Engineer: The target is a phage tail assembly chaperone from an unclassified Pleomorphomonas, possibly just one domain of it.

Target sequence: MSPGLHLYFDAFADLDKDRPIGLGGIGAIPFTSIDAYARRLGIDAPDDFRMFMQLIQHMDAVLIDDFRRRRPPEK

Starting antibody Fv, with heavy (HC) and light (LC) chains each numbered sequentially: VH: QVQLVQSGAEVKKPGASVKVSCRASGYTSGLLFYHWVRQAPGQGLEWMGWSLSGSPITNYTQKFQGRVTLTTDTSINTAYMELSRLRPDDTAVYYCARAVLGPDGGDYLDPWGQGTLVTVSS VL: QSVLTQPPSASGSPGQSVTISCTGTSNDSGIIDLVSWYQHHPGKAPKLMIYEVSKRPSGVPDRFSGSKSGNTASLTVSGLQAEDEADYYCNSISKFLNWVFGGGTKLTVL

Predicted starting complex, target first:
């Protein structure tokens, strides 16, 4: 496991594969997926987990917003 | 190619606040982490914290928690560091530096700004 | 106290090689794997010389090299030149995204 900032980018890439997908678009990465991944990395302290979760959720929000901007408008 | 250009030197009295700006020249895609590092006279480089551009997410060293505020304004490609309740031992050169997170890394600081001297004296 | 320990000074004559060490604490063995090195001339911005232990950015001469052994990263400057006289800092990332600098090494060219 490589330490540092790229760890969070790698985690997001893995978690990107564990999201609900449907006709209306893509859903957010579930909290349970983020929690399970953090446990595998040994991120146990509450403040450390909060940082991990916030960064993953930020990248997720950016991806979802980009996906929605590329979709044609619908009624 | 991208340069970080910081605001000019400041002279402040104890108890005041200072806000230093750091403007990126040109566009960079990716997750941009703006770091702030200071060097007091006769001392080494001291990391203060980072902010994620376009996000309220920040991380501060414990020493500066409660006194430092890091923000960004993506409309003008600028990061800001505000340090409050200044003391004479806050006299230092304050640098901004950037890490760009992507598939090829982002665990190093490049480029750096030119530095901003902040002098705190009575 | 710094998690990364450097000697306060180093010196060499022109043309010689000088090695500057950066030692992590025994409690954080992973910190050495992401060490970067910065050259700092007084009055100028720090400059990235080495990242990820041994990688050299474009524009940095190949006489600057990095390595690690055990819990110690090293910067080696071969073919020492007058302009190499500067302060050198190792830097890494501790867990939870705190950047940590070593105390710095003043390199003197005799």
């Amino acid at each position: 496991m490589s330490p540092g900032l790229h760890l969070y980018f790698d985690a997001f890439a893995d978690l990107d594969k564990d999201r609900p997908i449907g006709l209306g678009g893509i859903g957010a990465i579930p909290f349970t997926s983020i929690d399970a991944y953090a446990r595998r990395l040994g991120i146990d302290a509450p403040d450390d987990f909060r940082m991990f979760m916030q960064l993953i959720q930020h990248m997720d929000a950016v991806l979802i917003d980009d996906f929605r901007r590329r979709r044609p408008p619908e009624k | 190619q991208v340069q970080l250009v910081q605001s000019g030197a400041e002279v402040k009295k104890p108890g005041a606040s200072v806000k230093v700006s750091c403007r990126a020249s040109g566009y960079t895609s990716g997750l941009l982490f703006y770091h702030w590092v200071r060097q007091a006279p006769g001392q080494g480089l001291e990391w203060m914290g980072w902010s994620l551009s376009g996000s309220p997410i920040t991380n501060y060293t414990q020493k500066f928690q409660g006194r430092v505020t890091l923000t960004t304004d993506t409309s003008i490609n600028t990061a800001y560091m505000e340090l409050s309740r200044l003391r004479p031992d806050d006299t230092a050169v304050y640098y901004c530096a950037r890490a760009v997170l992507g598939p090829d890394g982002g665990d190093y600081l490049d480029p750096w700004g030119q530095g901003t001297l902040v002098t705190v004296s009575s | 106290q710094s998690v990364l320990t450097q000697p306060p000074s180093a010196s060499g004559s022109p043309g010689q090689s000088v090695t500057i060490s950066c030692t992590g604490t025994s409690n954080d063995s992973g910190i050495i794997d992401l060490v970067s090195w910065y050259q700092h001339h007084p009055g100028k911005a720090p400059k990235l010389m080495i990242y990820e232990v041994s990688k050299r950015p474009s524009g940095v001469p190949d006489r600057f090299s990095g390595s690690k052994s055990g819990n110690t990263a090293s910067l080696t400057v071969s073919g020492l030149q007058a302009e190499d006289e500067a302060d050198y800092y190792c830097n890494s990332i501790s867990k939870f995204l705190n950047w940590v600098f070593g105390g710095g090494t003043k390199l003197t060219v005799l």

Analyst: All structures and binding effects here are computed, not measured, and may be mistaken.

Engineer: What happens with HC I57H, N59M, L101I and D107W?

Analyst: In the starting design, I57 rests on target Q54 and L55, N59 on M51, and L101 on L5 and F9. D107 lies against target G4, L5 and H6, hydrogen bonding to the latter two. The calculation strongly disfavors this design and finds no reliable pose. Tryptophan cannot accept hydrogen bonds as aspartate does, which may contribute, but four contacts change at once.

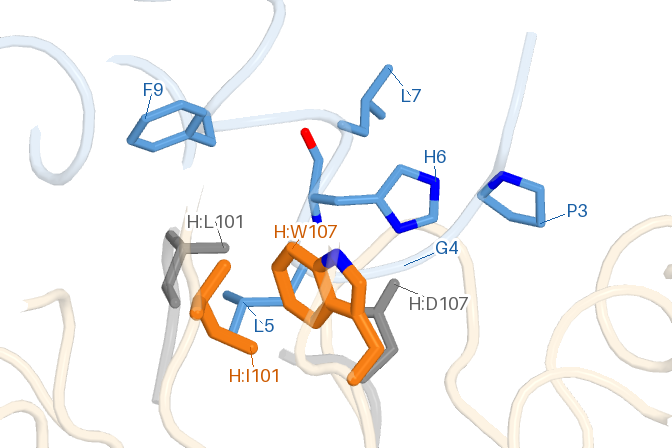
HC D107W and L101I, laid onto the starting pose near target G4, L5, H6 and F9, with old side chains gray, new ones orange and target residues blue. The close-ups each come from a single predicted structure, whose polar contacts are dashed; the description keeps to bonds found in a majority of the models.

Engineer: How about HC L32V and G102T with LC L34T and P57A?

Analyst: HC G102 grazes target F9, LC L34 sits against P3 and H6, and the other two make no stable contact. The calculation is indifferent. LC T34 keeps only P3, and HC T102 brushes H6. HC D107 loses the H6 side chain while the HC G105 backbone gains a hydrogen bond to H6, so these changes may offset each other.

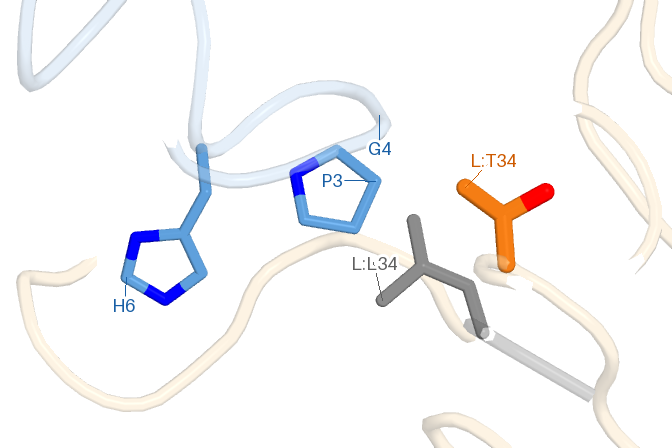
LC L34T beside target P3, G4 and H6.

Engineer: What about HC A99T and G105S, both in CDR-H3?

Analyst: A99 has no lasting contact, and G105 only skims target H6. This pair is favored by the calculation and becomes the parent sequence. T99 reaches target L5, and the S105 backbone hydrogen bonds to H6, although HC D107 and LC L34 stop packing against H6. Threonine's extra bulk may fill space beside the leucine, but neither mutation is tested alone.

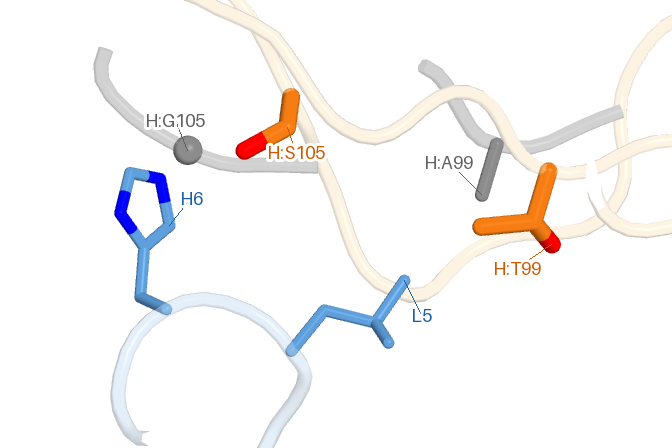
HC G105S and A99T near target L5 and H6.

Engineer: And HC N59V with LC G30H, I31H and I93N?

Analyst: HC N59 lies against target M51. LC G30 and I31 graze S2, and I93 lightly meets S2, P3 and G4. The design comes out about level with the parent sequence. LC H31 settles on target P3, H30 has no stable partner, and N93 and HC V59 make only faint contact. The LC K95 backbone gains a hydrogen bond to target Y8. These positions seem fairly tolerant.

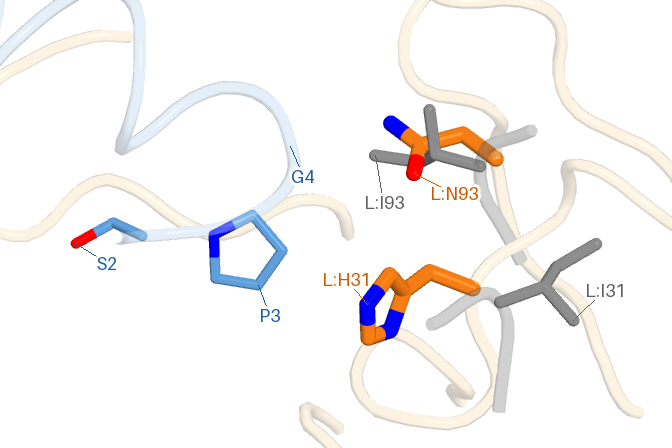
LC I93N and I31H beside target S2, P3 and G4.

Engineer: What do HC T58P and S105M do?

Analyst: T58 brushes target M51, and S105 makes its backbone hydrogen bond to H6. The pair is disfavored by the calculation, with no dependable pose. Proline could distort the strand beside CDR-H2, or methionine could crowd H6.

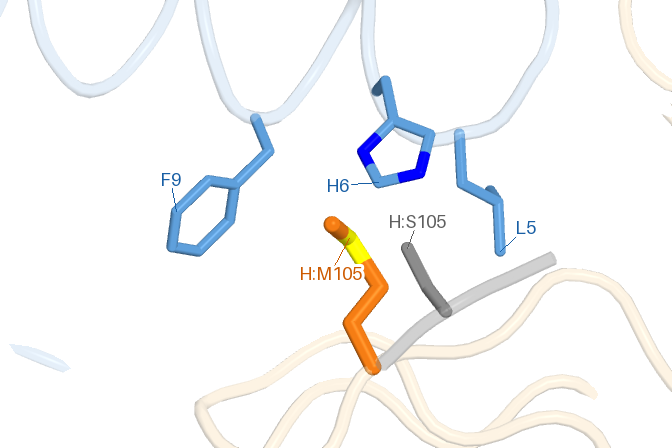
HC S105M near target L5, H6 and F9.

Engineer: How do HC G54A, L101Y and G106R fare with LC D28S?

Analyst: HC G54 skims target H58, L101 covers L5 and F9, and G106 has no regular partner. LC D28 hydrogen bonds to target S2. The calculation heavily disfavors the combination and cannot place it confidently. Tyrosine and arginine may be too bulky for this part of CDR-H3, and losing both glycines could restrict the loops.

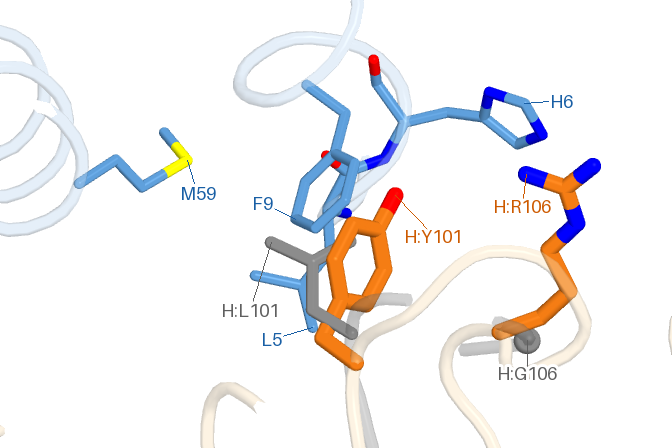
HC L101Y and G106R near target L5, H6, F9 and M59.

Engineer: Take HC F33V and S55N with LC G30D and L97F.

Analyst: HC F33 presses on target L5 and L55, and LC L97 on L5 and Y8. HC S55 just reaches H58, and LC G30 just reaches S2. This design is strongly disfavored, and its pose is uncertain. Shrinking one hydrophobic side chain and enlarging another plausibly spoils the fit around target L5.

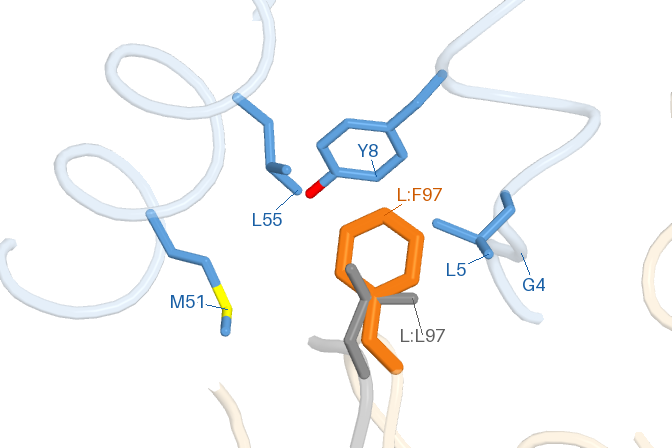
LC L97F among target G4, L5, Y8, M51 and L55.

Engineer: What about LC D28N, D33I, F96R and L97W?

Analyst: D28 bonds to target S2, D33 has no stable contact, F96 rests on D48, and L97 on L5 and Y8. The calculation disfavors these by a wide margin, giving no trustworthy pose. Arginine might seem a match for target D48, but any benefit is hidden, perhaps because tryptophan overfills the leucine's space.

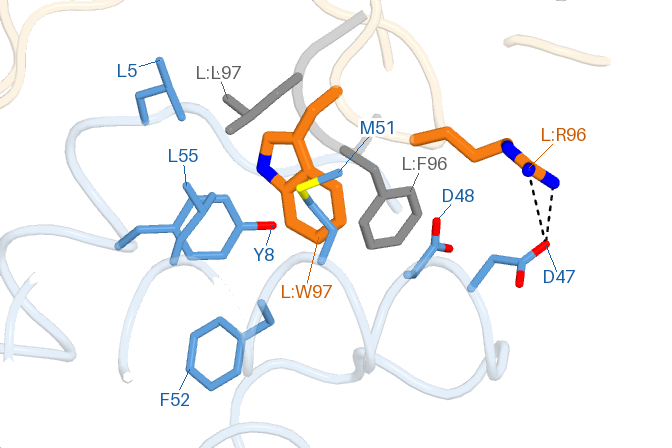
LC L97W and F96R near target L5, Y8, D48 and M51.

Engineer: And HC L101P with LC D28F, F96G and L97A?

Analyst: HC L101 covers target L5 and F9, while the LC residues meet S2, D48, and L5 with Y8, respectively. The design is sharply disfavored, again without a credible pose. It strips hydrophobic surface from both CDR3 loops, which likely leaves too little to hold the target.

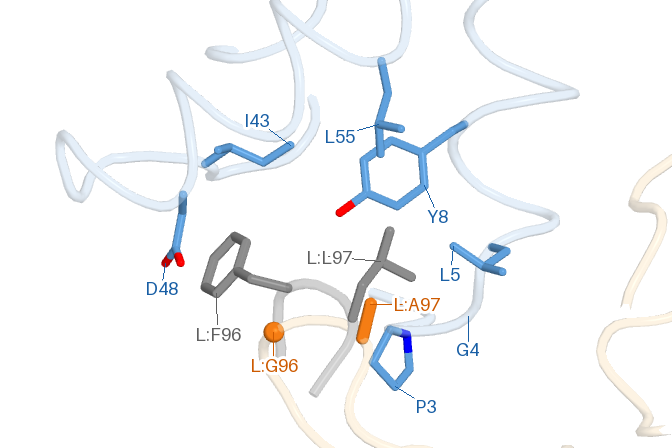
LC L97A and F96G near target L5, Y8, I43 and D48.

Engineer: What comes of HC I57D and LC F96M?

Analyst: HC I57 lies across target Q54, L55 and H58, and LC F96 against D48. The calculation disfavors the pair. HC D57 retains only a glancing contact with H58, and LC M96 shifts to M51. New packing elsewhere, including HC L31 on target V62, does not compensate. A short, charged side chain probably covers target L55 poorly, though the lost aromatic ring may matter too.

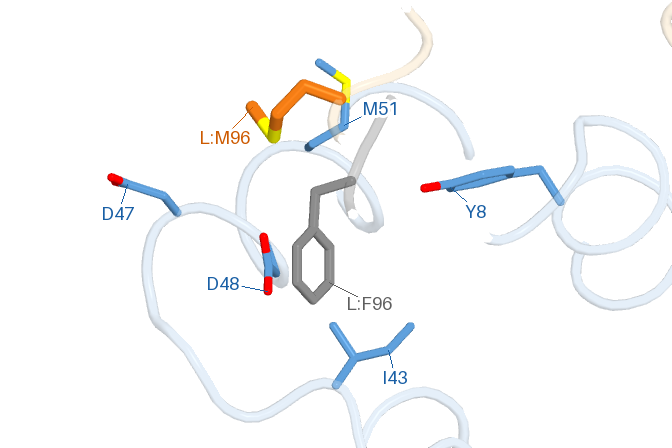
LC F96M near target I43, D48 and M51.

Engineer: Consider HC S105I with LC D28W, G30L and L97D.

Analyst: The HC S105 backbone bonds to target H6. LC D28 bonds to S2, G30 grazes it, and L97 sits on L5 and Y8. This set is disfavored. HC I105 keeps the backbone bond, so that bond does not require serine. LC W28 and L30 find no steady partner, and D97 only skims target G4, L5 and Y8. Putting a charge against that hydrophobic patch is a likely cost.

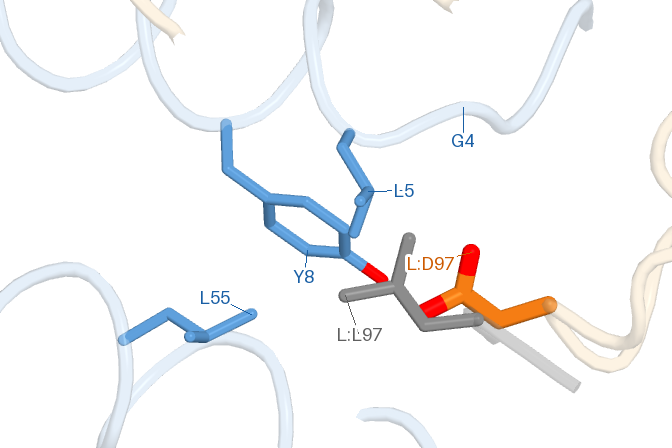
LC L97D beside target G4, L5, Y8 and L55.

Engineer: What about HC L101P with LC F96E?

Analyst: HC L101 spans target L5 and F9, and LC F96 leans on D48. The calculation disfavors this design. HC P101 keeps L5 but loses F9, and LC E96 makes no stable contact. HC N59 and T99 also let go of target M51 and L5. Proline probably lacks leucine's reach, and glutamate may be repelled by D48.

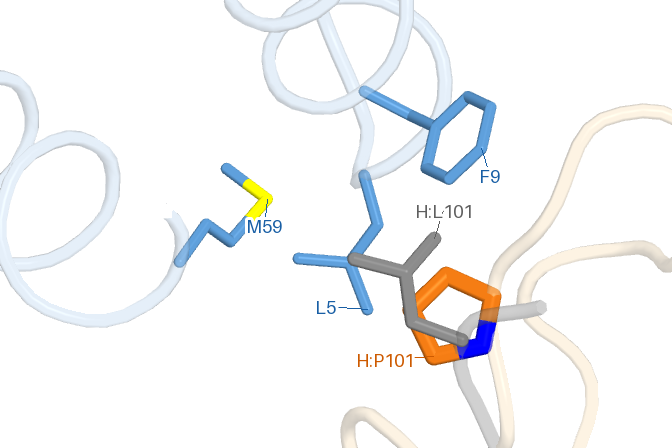
HC L101P near target L5, F9 and M59.

Engineer: How do LC D28E and I93R compare?

Analyst: D28 hydrogen bonds to target S2, and I93 lightly touches S2, P3 and G4. They are disfavored relative to the parent sequence. R93 gains a hydrogen bond to the target P3 backbone, but E28 loses S2. LC L97 also comes off target L5, and HC N59 off M51. The longer side chains may nudge the target away from its hydrophobic contacts.

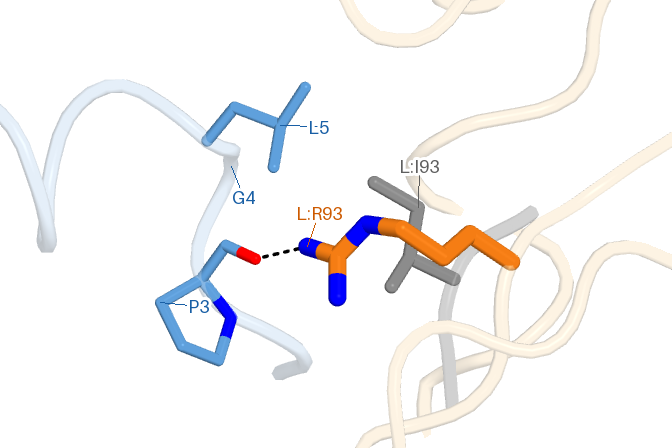
LC I93R beside target P3, G4 and L5.

Engineer: What happens with HC P103R, G106S and Y108A plus LC I93V?

Analyst: In the parent sequence, none of the three HC residues holds a stable contact, and LC I93 grazes target S2, P3 and G4. The calculation strongly favors this design, which becomes the new parent sequence. LC V93 packs against G4, while HC R103 brushes H6 and F9, S106 brushes L5, and A108 stays clear. LC L34 packs against P3, and LC K95 hydrogen bonds through its backbone to Y8 and also to the L41 backbone. HC T99 loses L5. The smaller valine and an altered CDR-H3 may let the target settle more snugly, but no single mutation can take the credit.

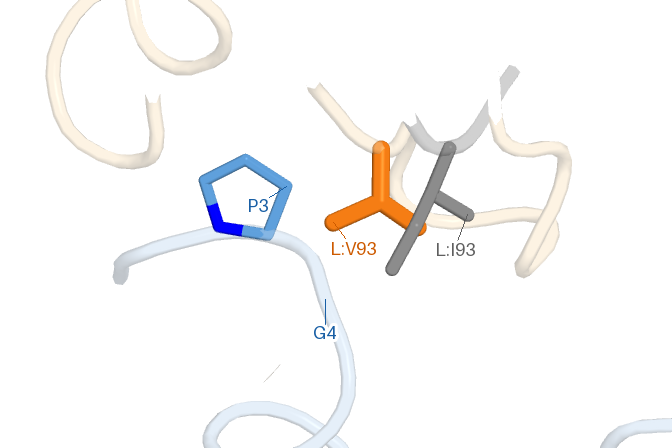
LC I93V beside target P3 and G4.

Engineer: And HC S105G with L109F?

Analyst: S105 now both packs against target H6 and bonds to it through its backbone, while L109 has no steady contact. The calculation neither favors nor disfavors the pair, so the parent sequence stays. G105 only grazes H6, and F109 gains no partner. The contacts don't explain why the lost bond costs so little, but serine appears dispensable here.

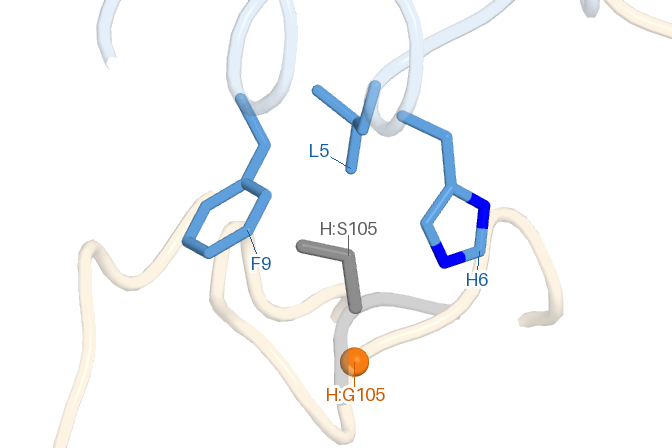
HC S105G near target L5, H6 and F9.

Engineer: Which design is best overall?

Analyst: The one carrying HC A99T, P103R, G105S, G106S and Y108A with LC I93V. The calculation favors it greatly over the start, with moderate confidence in its interface.

Final sequence: VH: QVQLVQSGAEVKKPGASVKVSCRASGYTSGLLFYHWVRQAPGQGLEWMGWSLSGSPITNYTQKFQGRVTLTTDTSINTAYMELSRLRPDDTAVYYCARTVLGRDSSDALDPWGQGTLVTVSS VL: QSVLTQPPSASGSPGQSVTISCTGTSNDSGIIDLVSWYQHHPGKAPKLMIYEVSKRPSGVPDRFSGSKSGNTASLTVSGLQAEDEADYYCNSVSKFLNWVFGGGTKLTVL

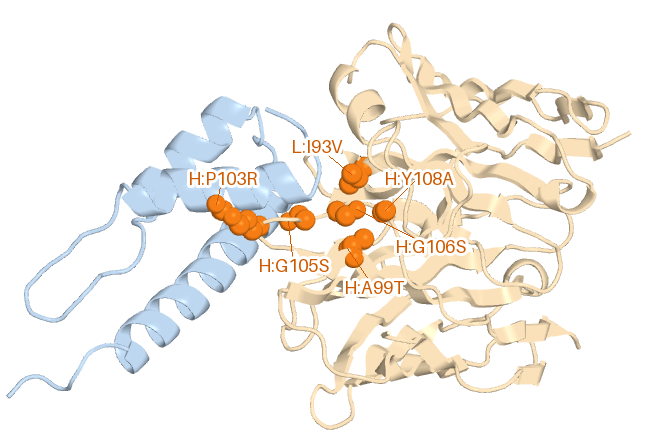
The whole final complex, with the target pale blue, the binder pale orange and side chains that differ from the start as orange spheres.

Engineer: What does this target want from a binder?

Analyst: The predictions favor well-fitted hydrophobic side chains around target L5, supplied by HC F33 and L101 and LC L97 and W99. The two leucines also reach target F9 and Y8, respectively. HC L31, W50, L52 and I57 cover the helix face from target M51 to M59, and the LC F96 ring lies against I43 and D48.

Hydrogen bonds complete the modelled interface: HC D107 to the target L5 backbone, the HC S105 backbone to H6, and LC K95 to Y8 and L41. The predictions lean toward serine or glycine at HC 105 and a compact residue, such as valine, at LC 93 beside target G4.

They argue against resizing LC L97 or HC L101, placing acidic residues at HC 57 or LC 96 and 97, and replacing LC F96 or D28. Every design making such a change is disfavored, though always alongside other mutations, so each individual preference remains an inference.